# Side-chain changes in a minibinder against a mycobacterial PknH-like protein

The target is the PknH-like extracellular domain-containing protein from Mycobacterium.

Target sequence: MVAASACSHGDSAAKSSPAPGSRADALIVSLEDVRRIANYEELTAHSHADRRKPPPGDLNAPAPCRAAGISDVTFGAGWTEFRSAGYHGITDDLKPGGPAMIQTVSQAVAIYPDESTARGVLHQLESSLQACADLHDPSYDFTLDRPDPATVRISADAWSHMYREKSSVLISIGVLGLQPADQIAKTILQTASDRLG

Starting binder sequence: DEDEKKRKELKKLFKKIRKLIKKFDKKLEEYEKTKDEEIKEEALEIAKEILKLAKEYVKNMDIPGNWMEAVENFKEIQEFLEKANKLYE

In silico complex, binder last:
């Protein structure tokens, strides 16, 4: 008897360790997509930015300023999954209207137990960044605003860094040395956000 | 620990870059006053070393963990490169 109901199986294929990182991994915008969005094919993956935990905040910075960027102060301790990735480039061939010598795109995603928690983290992050801006420290000179109710942005002429809460996720996108930095960051942020439905 | 140790090493590297930028600036000023081609060649050699160290710095930096320091340091390197490019003209 060959009946074979070669059943196609189950999904018991294995969940030996369901990957908390699989949700966060899916939210990282690929190098190829970022190259196209930035119109800059020279970007390459930056292994030092490829992390599953936020790095510690800079202890030499004023306390509220440690939240700027992607650090354990930025995201707090309550996330259940974290992923970061970065792309970079360097050129000494400067052209008018072209990229700066050093180009960077930074991405991070943190997933929290629920949307209320993620929203609270964004509110605390905004409060810290406002306190940093209020110091008027020349090394932490940026404009802070909210392009929409779920997004906090810090920016200056050559860079933009945006943080957005959606669902139970906080997404961080930073762009430095590519123009227009703000529009590039916004497009990457929207690309990632759209993956959350 | 490892992240803080690495951050300290990168700060040391950038301090070395900053010292070389100051040395480059002095040679550039001296060249502008004298138009001595030997001084120009010395400035270009310093610029080559600065570029070498800047590339090492960028490859190793932890931009996610210290965005604002990166922004400031990249601005210093950018200003240097703009000056160095004028010297080639």
């Amino acid at each position: 008897m060959v009946a074979a109901s070669a059943c196609s199986h189950g999904d018991s294929a294995a969940k030996s360790s369901p990957a908390p990182g699989s949700r966060a991994d899916a939210l990282i915008v690929s190098l190829e997509d970022v190259r196209r969005i930035a119109n800059y094919e020279e970007l390459t993956a930056h292994s030092h930015a490829d992390r599953r935990k936020p790095p510690p905040g800079d202890l030499n910075a004023p306390a509220p300023c440690r939240a700027a960027g992607i650090s354990d102060v930025t995201f707090g301790a309550g996330w259940t999954e974290f992923r970061s990735a970065g792309y970079h480039g360097i050129t000494d061939d400067l052209k008018p209207g072209g990229p700066a010598m050093i180009q960077t795109v930074s991405q991070a995603v943190a997933i929290y137990p629920d949307e209320s928690t993620a929203r609270g983290v964004l509110h605390q992050l905004e409060s810290s960044l406002q306190a940093c801006a209020d110091l008027h420290d020349p090394s932490y000179d940026f404009t802070l605003d909210r392009p929409d109710p779920a997004t906090v942005r810090i920016s200056a002429d050559a860079w933009s860094h945006m943080y957005r809460e959606k669902s139970s996720v906080l997404i961080s996108i930073g762009v430095l040395g590519l123009q227009p930095a703000d529009q590039i960051a916004k497009t990457i942020l929207q690309t990632a956000s759209d993956r959350l439905g | 620990d490892e992240d803080e140790k690495k951050r300290k090493e990168l700060k040391k590297l950038f301090k070395k870059i900053r010292k070389l930028i100051k040395k480059f600036d002095k040679k550039l000023e001296e060249y502008e006053k004298t138009k001595d081609e030997e001084i120009k060649e010395e400035a270009l050699e310093i610029a080559k070393e600065i570029l070498k160290l800047a590339k090492e710095y960028v490859k190793n930096m932890d931009i996610p963990g210290n965005w604002m320091e990166a922004v400031e340091n990249f601005k210093e390197i950018q200003e240097f490169l703009e000056k160095a490019n004028k010297l080639y003209e």

Every structure and binding outcome here is a computed prediction, not a measurement.

## 1. Positions 51 and 68

Changing binder Leu51 to His and Met68 to Ile is predicted to destabilize the complex greatly, so the starting design remains the parent. In helix 2, His51 trades a nonpolar contact with target Met101 for the target's Asp92, Leu94 and a hydrogen bond to the Thr91 backbone. In helix 3, the shorter, branched Ile68 still meets target Ala68 and Tyr140 but loses Trp159. Either lost hydrophobic contact could be responsible.

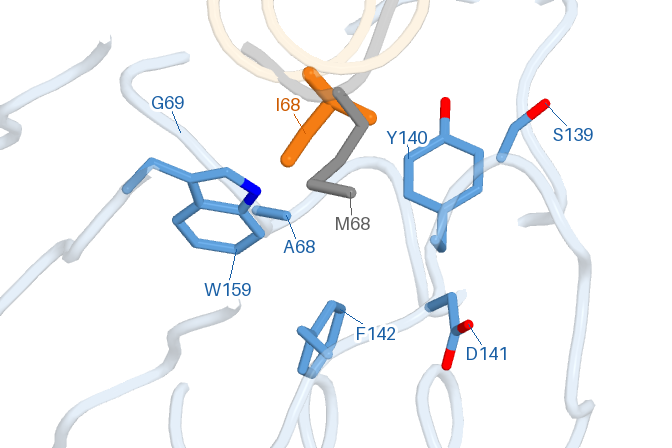
Met68 to Ile near target Tyr140 and Trp159, with the old side chain gray, the new one orange and target residues blue. Only one of the repeated predictions is pictured each time, with dashes for its possible hydrogen bonds; the text goes by what most predictions agree on, which may be fewer bonds.

## 2. Positions 63 and 64

With Ile63 to Asn and Pro64 to Val, predicted binding is essentially unchanged, and the parent stays. Both lie in the binder loop joining helices 2 and 3. Asn63 remains against target Thr104 and adds a hydrogen bond to it. Val64 preserves the backbone hydrogen bond with target Ile70 and also reaches Pro55 and Ser84. The extra contacts bring no net benefit.

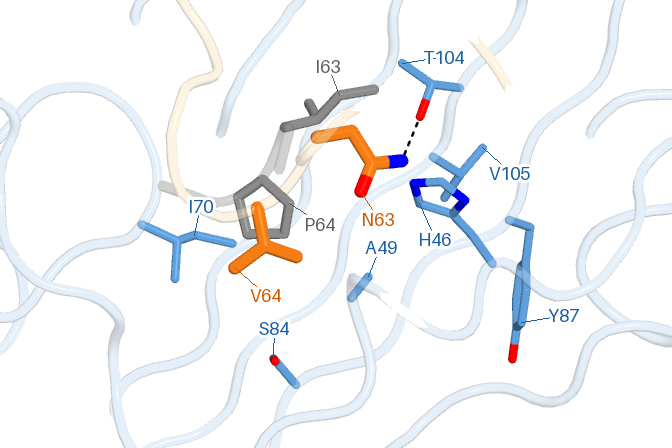
Ile63 to Asn and Pro64 to Val, with target Ala49, Ile70, Ser84 and Thr104.

## 3. Positions 6 and 82

The mutant with Lys6 to Leu and Glu82 to Arg ranks about level with the parent and is not kept. In helix 1, Leu6 still rests on target His48 but cannot make lysine's hydrogen bond, which appears dispensable. In helix 3, Glu82 only grazes target Leu94, and Arg82 finds no lasting partner.

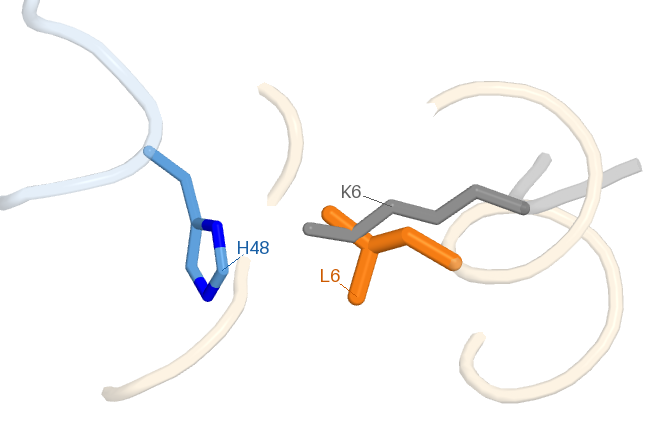
Lys6 to Leu beside target His48.

## 4. Positions 11 and 74

Lys11 to Glu with Phe74 to Met gives a predicted loss, and both are dropped. The charge reversal in helix 1 removes a salt bridge to target Asp58. In helix 3, Met74 still contacts target Ile102 and Leu176, though a flexible chain may cover them less well than a ring. The binder also shifts on the target, further blurring the cause.

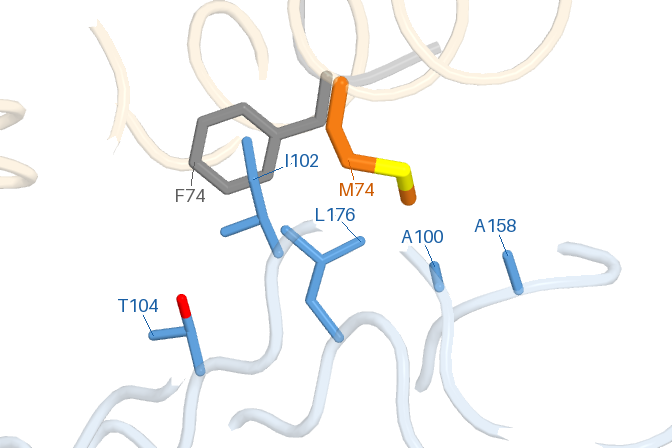
Phe74 to Met among target Ala100, Ile102 and Leu176.

## 5. Positions 66, 81 and 85

Together, Asn66 to Asp, Leu81 to Met and Asn85 to Val are predicted to stabilize the complex, and this mutant becomes the parent. In helix 3, Met81 keeps leucine's target partners, Asp92, Leu94 and Met101, while Val85 offers a nonpolar group at the edge of target Leu94. In the loop, Asp66 gives up a faint contact with target Asp58. These small differences do not clearly explain the gain.

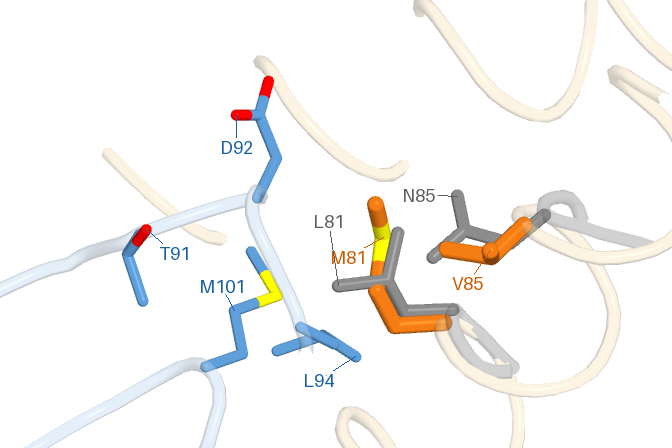
Leu81 to Met and Asn85 to Val near target Asp92, Leu94 and Met101.

## 6. Positions 61 and 74

After Met61 to Phe and Phe74 to Ala, the design is less likely to bind, by the model, and is set aside. In the loop, Phe61 leans on target His88 but loses the backbone hydrogen bond to His46. Ala74 still touches target Ile102 and Leu176, but a methyl group buries much less surface than a ring, a plausible cost.

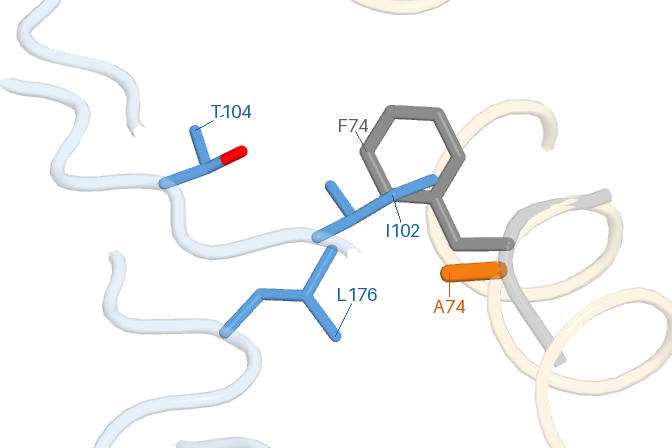
Phe74 to Ala with target Ile102, Thr104 and Leu176.

## 7. Positions 6 and 75

Lys6 to His and Lys75 to Leu improve predicted binding, and both are carried forward. His6 lies against target His48 without the former hydrogen bond, and position 75 in helix 3 has no persistent target contact before or after. Elsewhere, binder Arg7 settles against target Pro56 and Gly57, while binder Pro64 loses target Ile70. The benefit may be indirect, as the contacts give no clear cause.

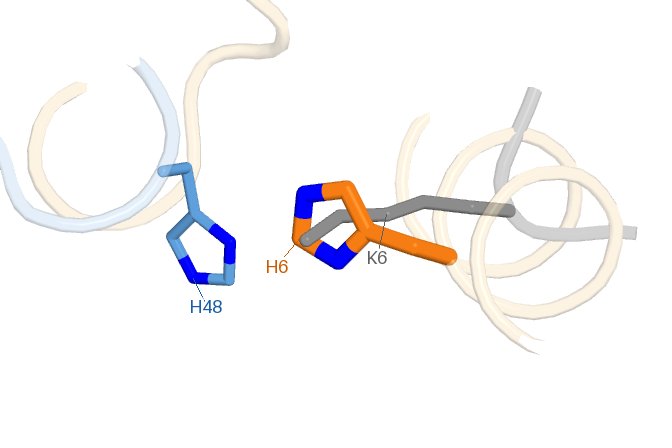
Lys6 to His beside target His48.

## 8. Positions 11 and 61

Lys11 to Ile with Met61 to Leu makes little predicted difference, leaving the parent in place. Leu61 keeps the backbone hydrogen bond to target His46 and exchanges target Ile102 for His88. Ile11 forfeits the salt bridge to target Asp58, suggesting that this ion pair contributes little and does not by itself explain mutant 4.

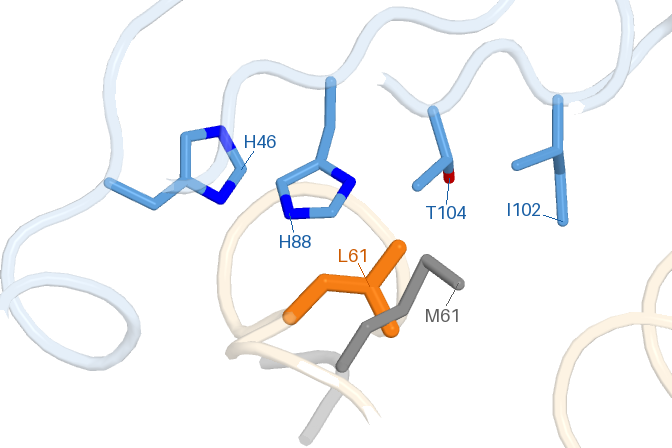
Met61 to Leu with target His46, His88 and Ile102.

## 9. Positions 6 and 64

Changing His6 to Ile and Pro64 to Asn is roughly neutral in the model, and neither is adopted. Ile6 only brushes target His48. Asn64 gives up proline's fit against target Ala49, Pro55 and Ser84 for glancing contacts with Pro55 and Pro56. Both positions seem tolerant, although new contacts, such as binder Asn60 with target His48, may compensate.

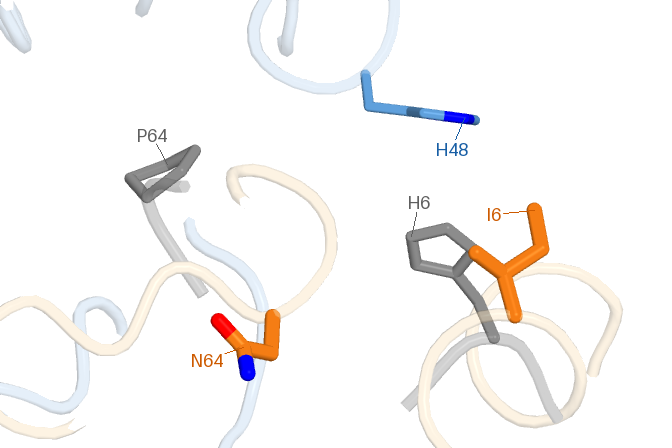
His6 to Ile and Pro64 to Asn, with target His48 and the old binder laid onto the new pose.

## 10. Positions 62 and 71

Asp62 to Gln and Val71 to Leu bring a large predicted loss, and the parent stands. In the loop, neutral Gln62 cannot replace aspartate's salt bridge to target Arg51. In helix 3, Leu71 keeps target Trp159 and adds Leu176. The missing charge pair is the more visible suspect, but the bulkier leucine could also disturb the fit.

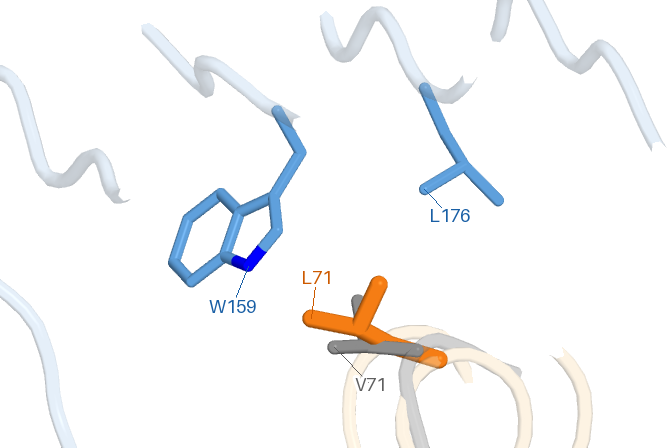
Val71 to Leu against target Trp159 and Leu176.

## 11. Positions 41 and 61

With Glu41 to Lys and Met61 to Val, the design ranks about the same, so the parent is retained. Position 41 in helix 2 does not engage the target with either charge. Val61 loses target Ile102 but keeps the hydrogen bond to His46, which uses the binder's backbone and so needs no particular side chain.

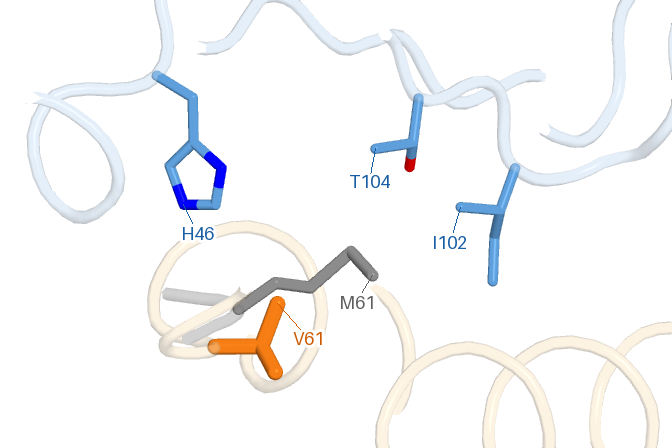
Met61 to Val near target His46, Ile102 and Thr104.

## 12. Positions 7, 11 and 78

The combination of Arg7 to Trp, Lys11 to Tyr and Gln78 to Met ranks far worse and is discarded. In helix 1, the aromatic residues lose the hydrogen bond to the target's Pro56 backbone and the salt bridge to its Asp58. In helix 3, Met78 touches target Met101 and Ile102 but lacks the amide that bonds to the Met101 backbone. Mutant 8 loses both helix 1 bonds without penalty, which points tentatively to position 78.

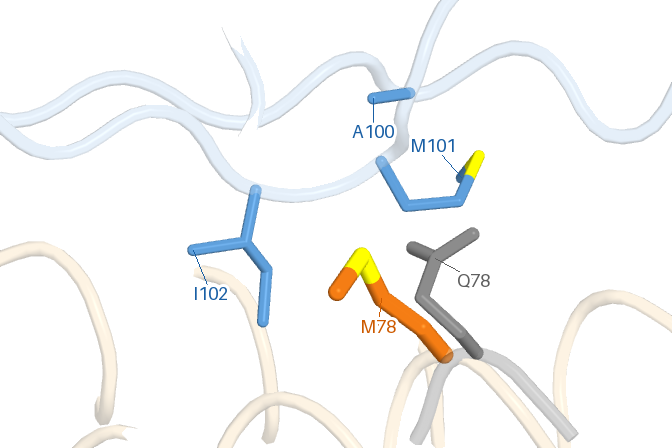
Gln78 to Met with target Ala100, Met101 and Ile102.

## 13. Positions 58 and 78

Val58 to Arg with Gln78 to Lys sharply reduces predicted binding, and neither is kept. In helix 2, Val58 sits against target Ile90 and Ile102 and makes a backbone hydrogen bond to His88. Arg58 retains only Ile90, and its long, charged chain probably suits this nonpolar patch poorly. Lys78 loses target Ala100 and the Met101 backbone bond, so both changes may contribute.

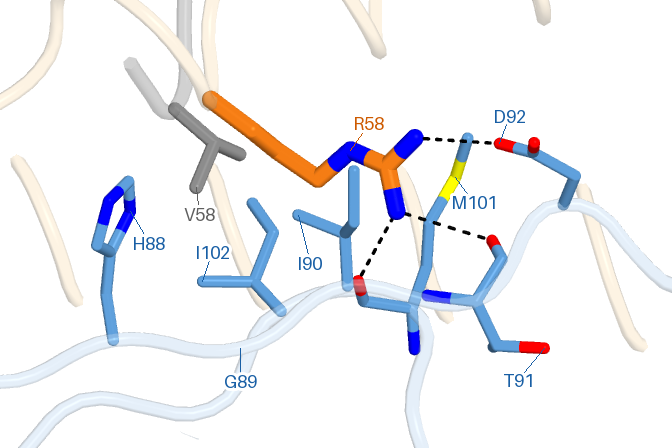
Val58 to Arg among target His88, Ile90 and Ile102.

## 14. Positions 62 and 84

Asp62 to Thr and Ala84 to Glu are predicted to destabilize the complex and are not carried forward. Thr62 contacts target His48 in place of the Arg51 salt bridge. Glu84, in helix 3, loses only a marginal contact with target Leu94. A second loss with a neutral residue at 62 strengthens the case for an acid there.

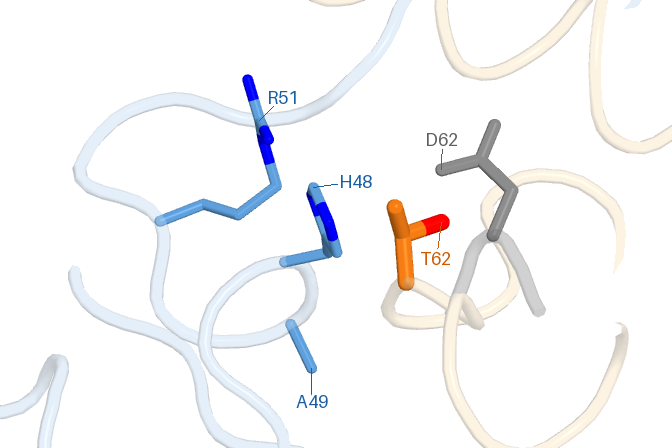
Asp62 to Thr near target His48, Ala49 and Arg51.

## 15. Positions 71 and 81

Val71 to Lys and Met81 to Gln make the design much less likely to bind, by the model, and the parent remains. Lys71 still meets target Trp159, but bringing a charge to this hydrophobic surface probably carries a desolvation cost. Gln81 loses target Leu94 and gains hydrogen bonds to the target backbone at Pro99 and Met101. Whatever those bonds contribute, they do not rescue the pair.

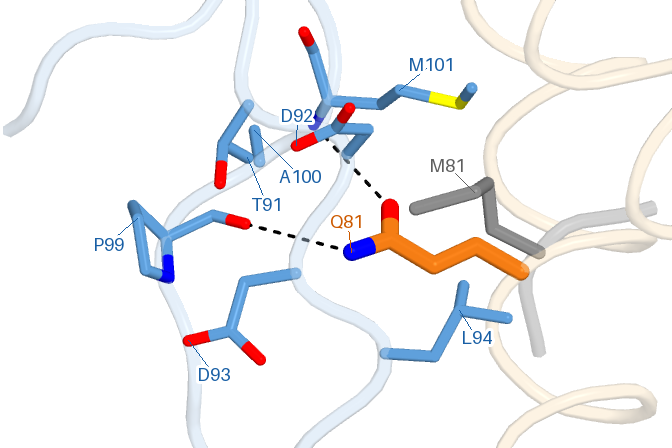
Met81 to Gln with target Leu94, Pro99 and Met101.

## 16. Positions 7 and 67

Changing Arg7 to Lys and Trp67 to Leu causes a large predicted loss, and the mutant is dropped. At the start of helix 3, Trp67 spans target Ser106, Trp159, His161, Gly174, Val175 and Leu176, and bonds backbone to backbone with Gly69. Leu67 reaches only target Gly69 and His161. Losing the broad indole ring is the likely main cause, although Lys7 also lets go of target Pro56 and Gly57.

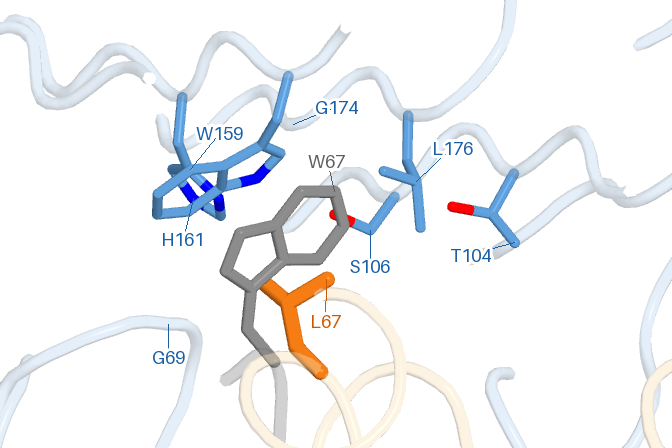
Trp67 to Leu among target Gly69, Trp159, His161 and Leu176.

## 17. Positions 65 and 81

Gly65 to Tyr with Met81 to Gly gives a predicted gain, making this mutant the parent. In the binder loop, where glycine only skims the target, Tyr65 lays a ring against target Pro55 and Asp58. Binder Ile63 also gains target Ala49 and Pro55. Gly81 nearly loses contact with target Leu94 and Met101. The added loop packing plausibly outweighs that sacrifice, though the changes are not tested separately.

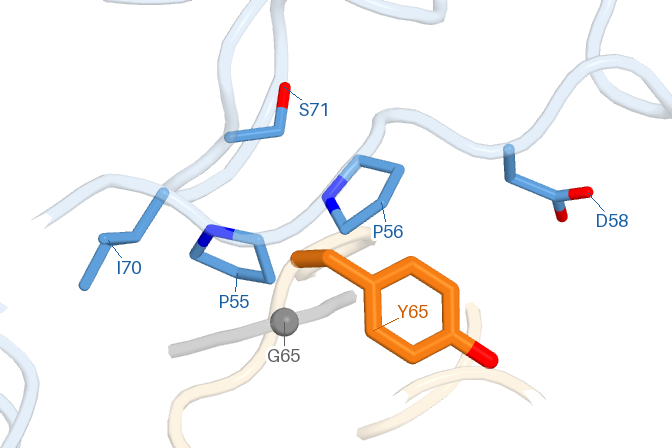
Gly65 to Tyr near target Pro55, Pro56 and Asp58.

## 18. Positions 51 and 74

The mutant carrying Leu51 to His and Phe74 to Lys ranks far worse and is not adopted. Lys74 keeps target Ile102 and Leu176 and hydrogen-bonds to Thr104, but loses Ala100, Ala158 and Gly177 and puts a charge in a largely nonpolar site. His51 bonds to the target's Thr91 backbone, as in mutant 1, and may share the blame. The salt bridge from binder Asp62 to target Arg51 also disappears.

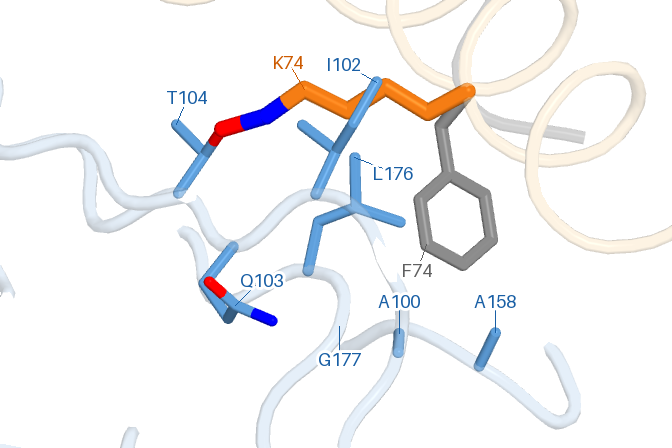
Phe74 to Lys among target Ile102, Thr104, Ala158 and Leu176.

## The final design

Mutant 17 is the best design overall. It ranks far better than the start in predicted binding, and its interface is modelled with confidence. It carries Lys6 to His, Gly65 to Tyr, Asn66 to Asp, Lys75 to Leu, Leu81 to Gly and Asn85 to Val.

Final binder sequence: DEDEKHRKELKKLFKKIRKLIKKFDKKLEEYEKTKDEEIKEEALEIAKEILKLAKEYVKNMDIPYDWMEAVENFLEIQEFGEKAVKLYE

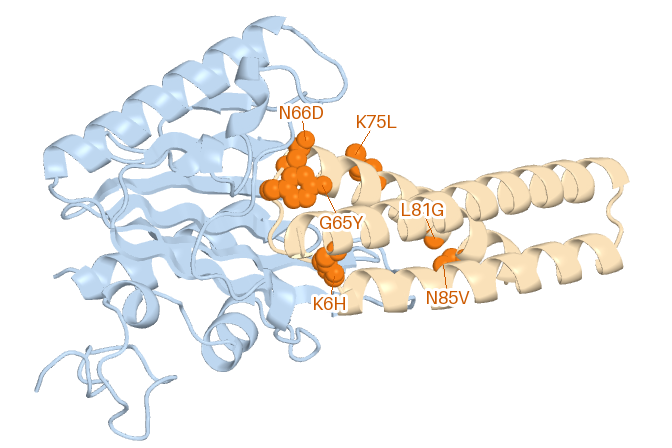
The final complex, with the target pale blue, the binder pale orange and side chains that differ from the start as orange spheres.

## What this target wants from a binder

Every mutant combines changes, so preferences at single positions are inferences. The predictions favor a hydrophobic face on binder helix 3: tryptophan at 67, methionine at 68, valine at 71 and phenylalanine at 74, covering the target strands around Ile102, Trp159 and Leu176. On helix 2, they favor valine at 58 against target Ile90 and Ile102, and leucine over histidine at 51.

The favored polar anchors are binder Asp62, paired with target Arg51, and binder Gln78, bonded to the target's Met101 backbone. Tyrosine at binder position 65 appears to extend the interface usefully toward target Pro55. Binder Arg7 may be worth keeping, since both replacements occur in mutants with large predicted losses. Binder positions 6, 41, 63, 64 and 82 look tolerant, 61 accepts aliphatic residues, and 81 can do without a side chain.

The predictions disfavor shrinking the aromatic residues at 67 and 74, neutralizing 62, removing the amide at 78, and placing positive charges at 58, 71 or 74. A new hydrogen bond is no assurance of a predicted gain, especially when it comes at the expense of nonpolar packing.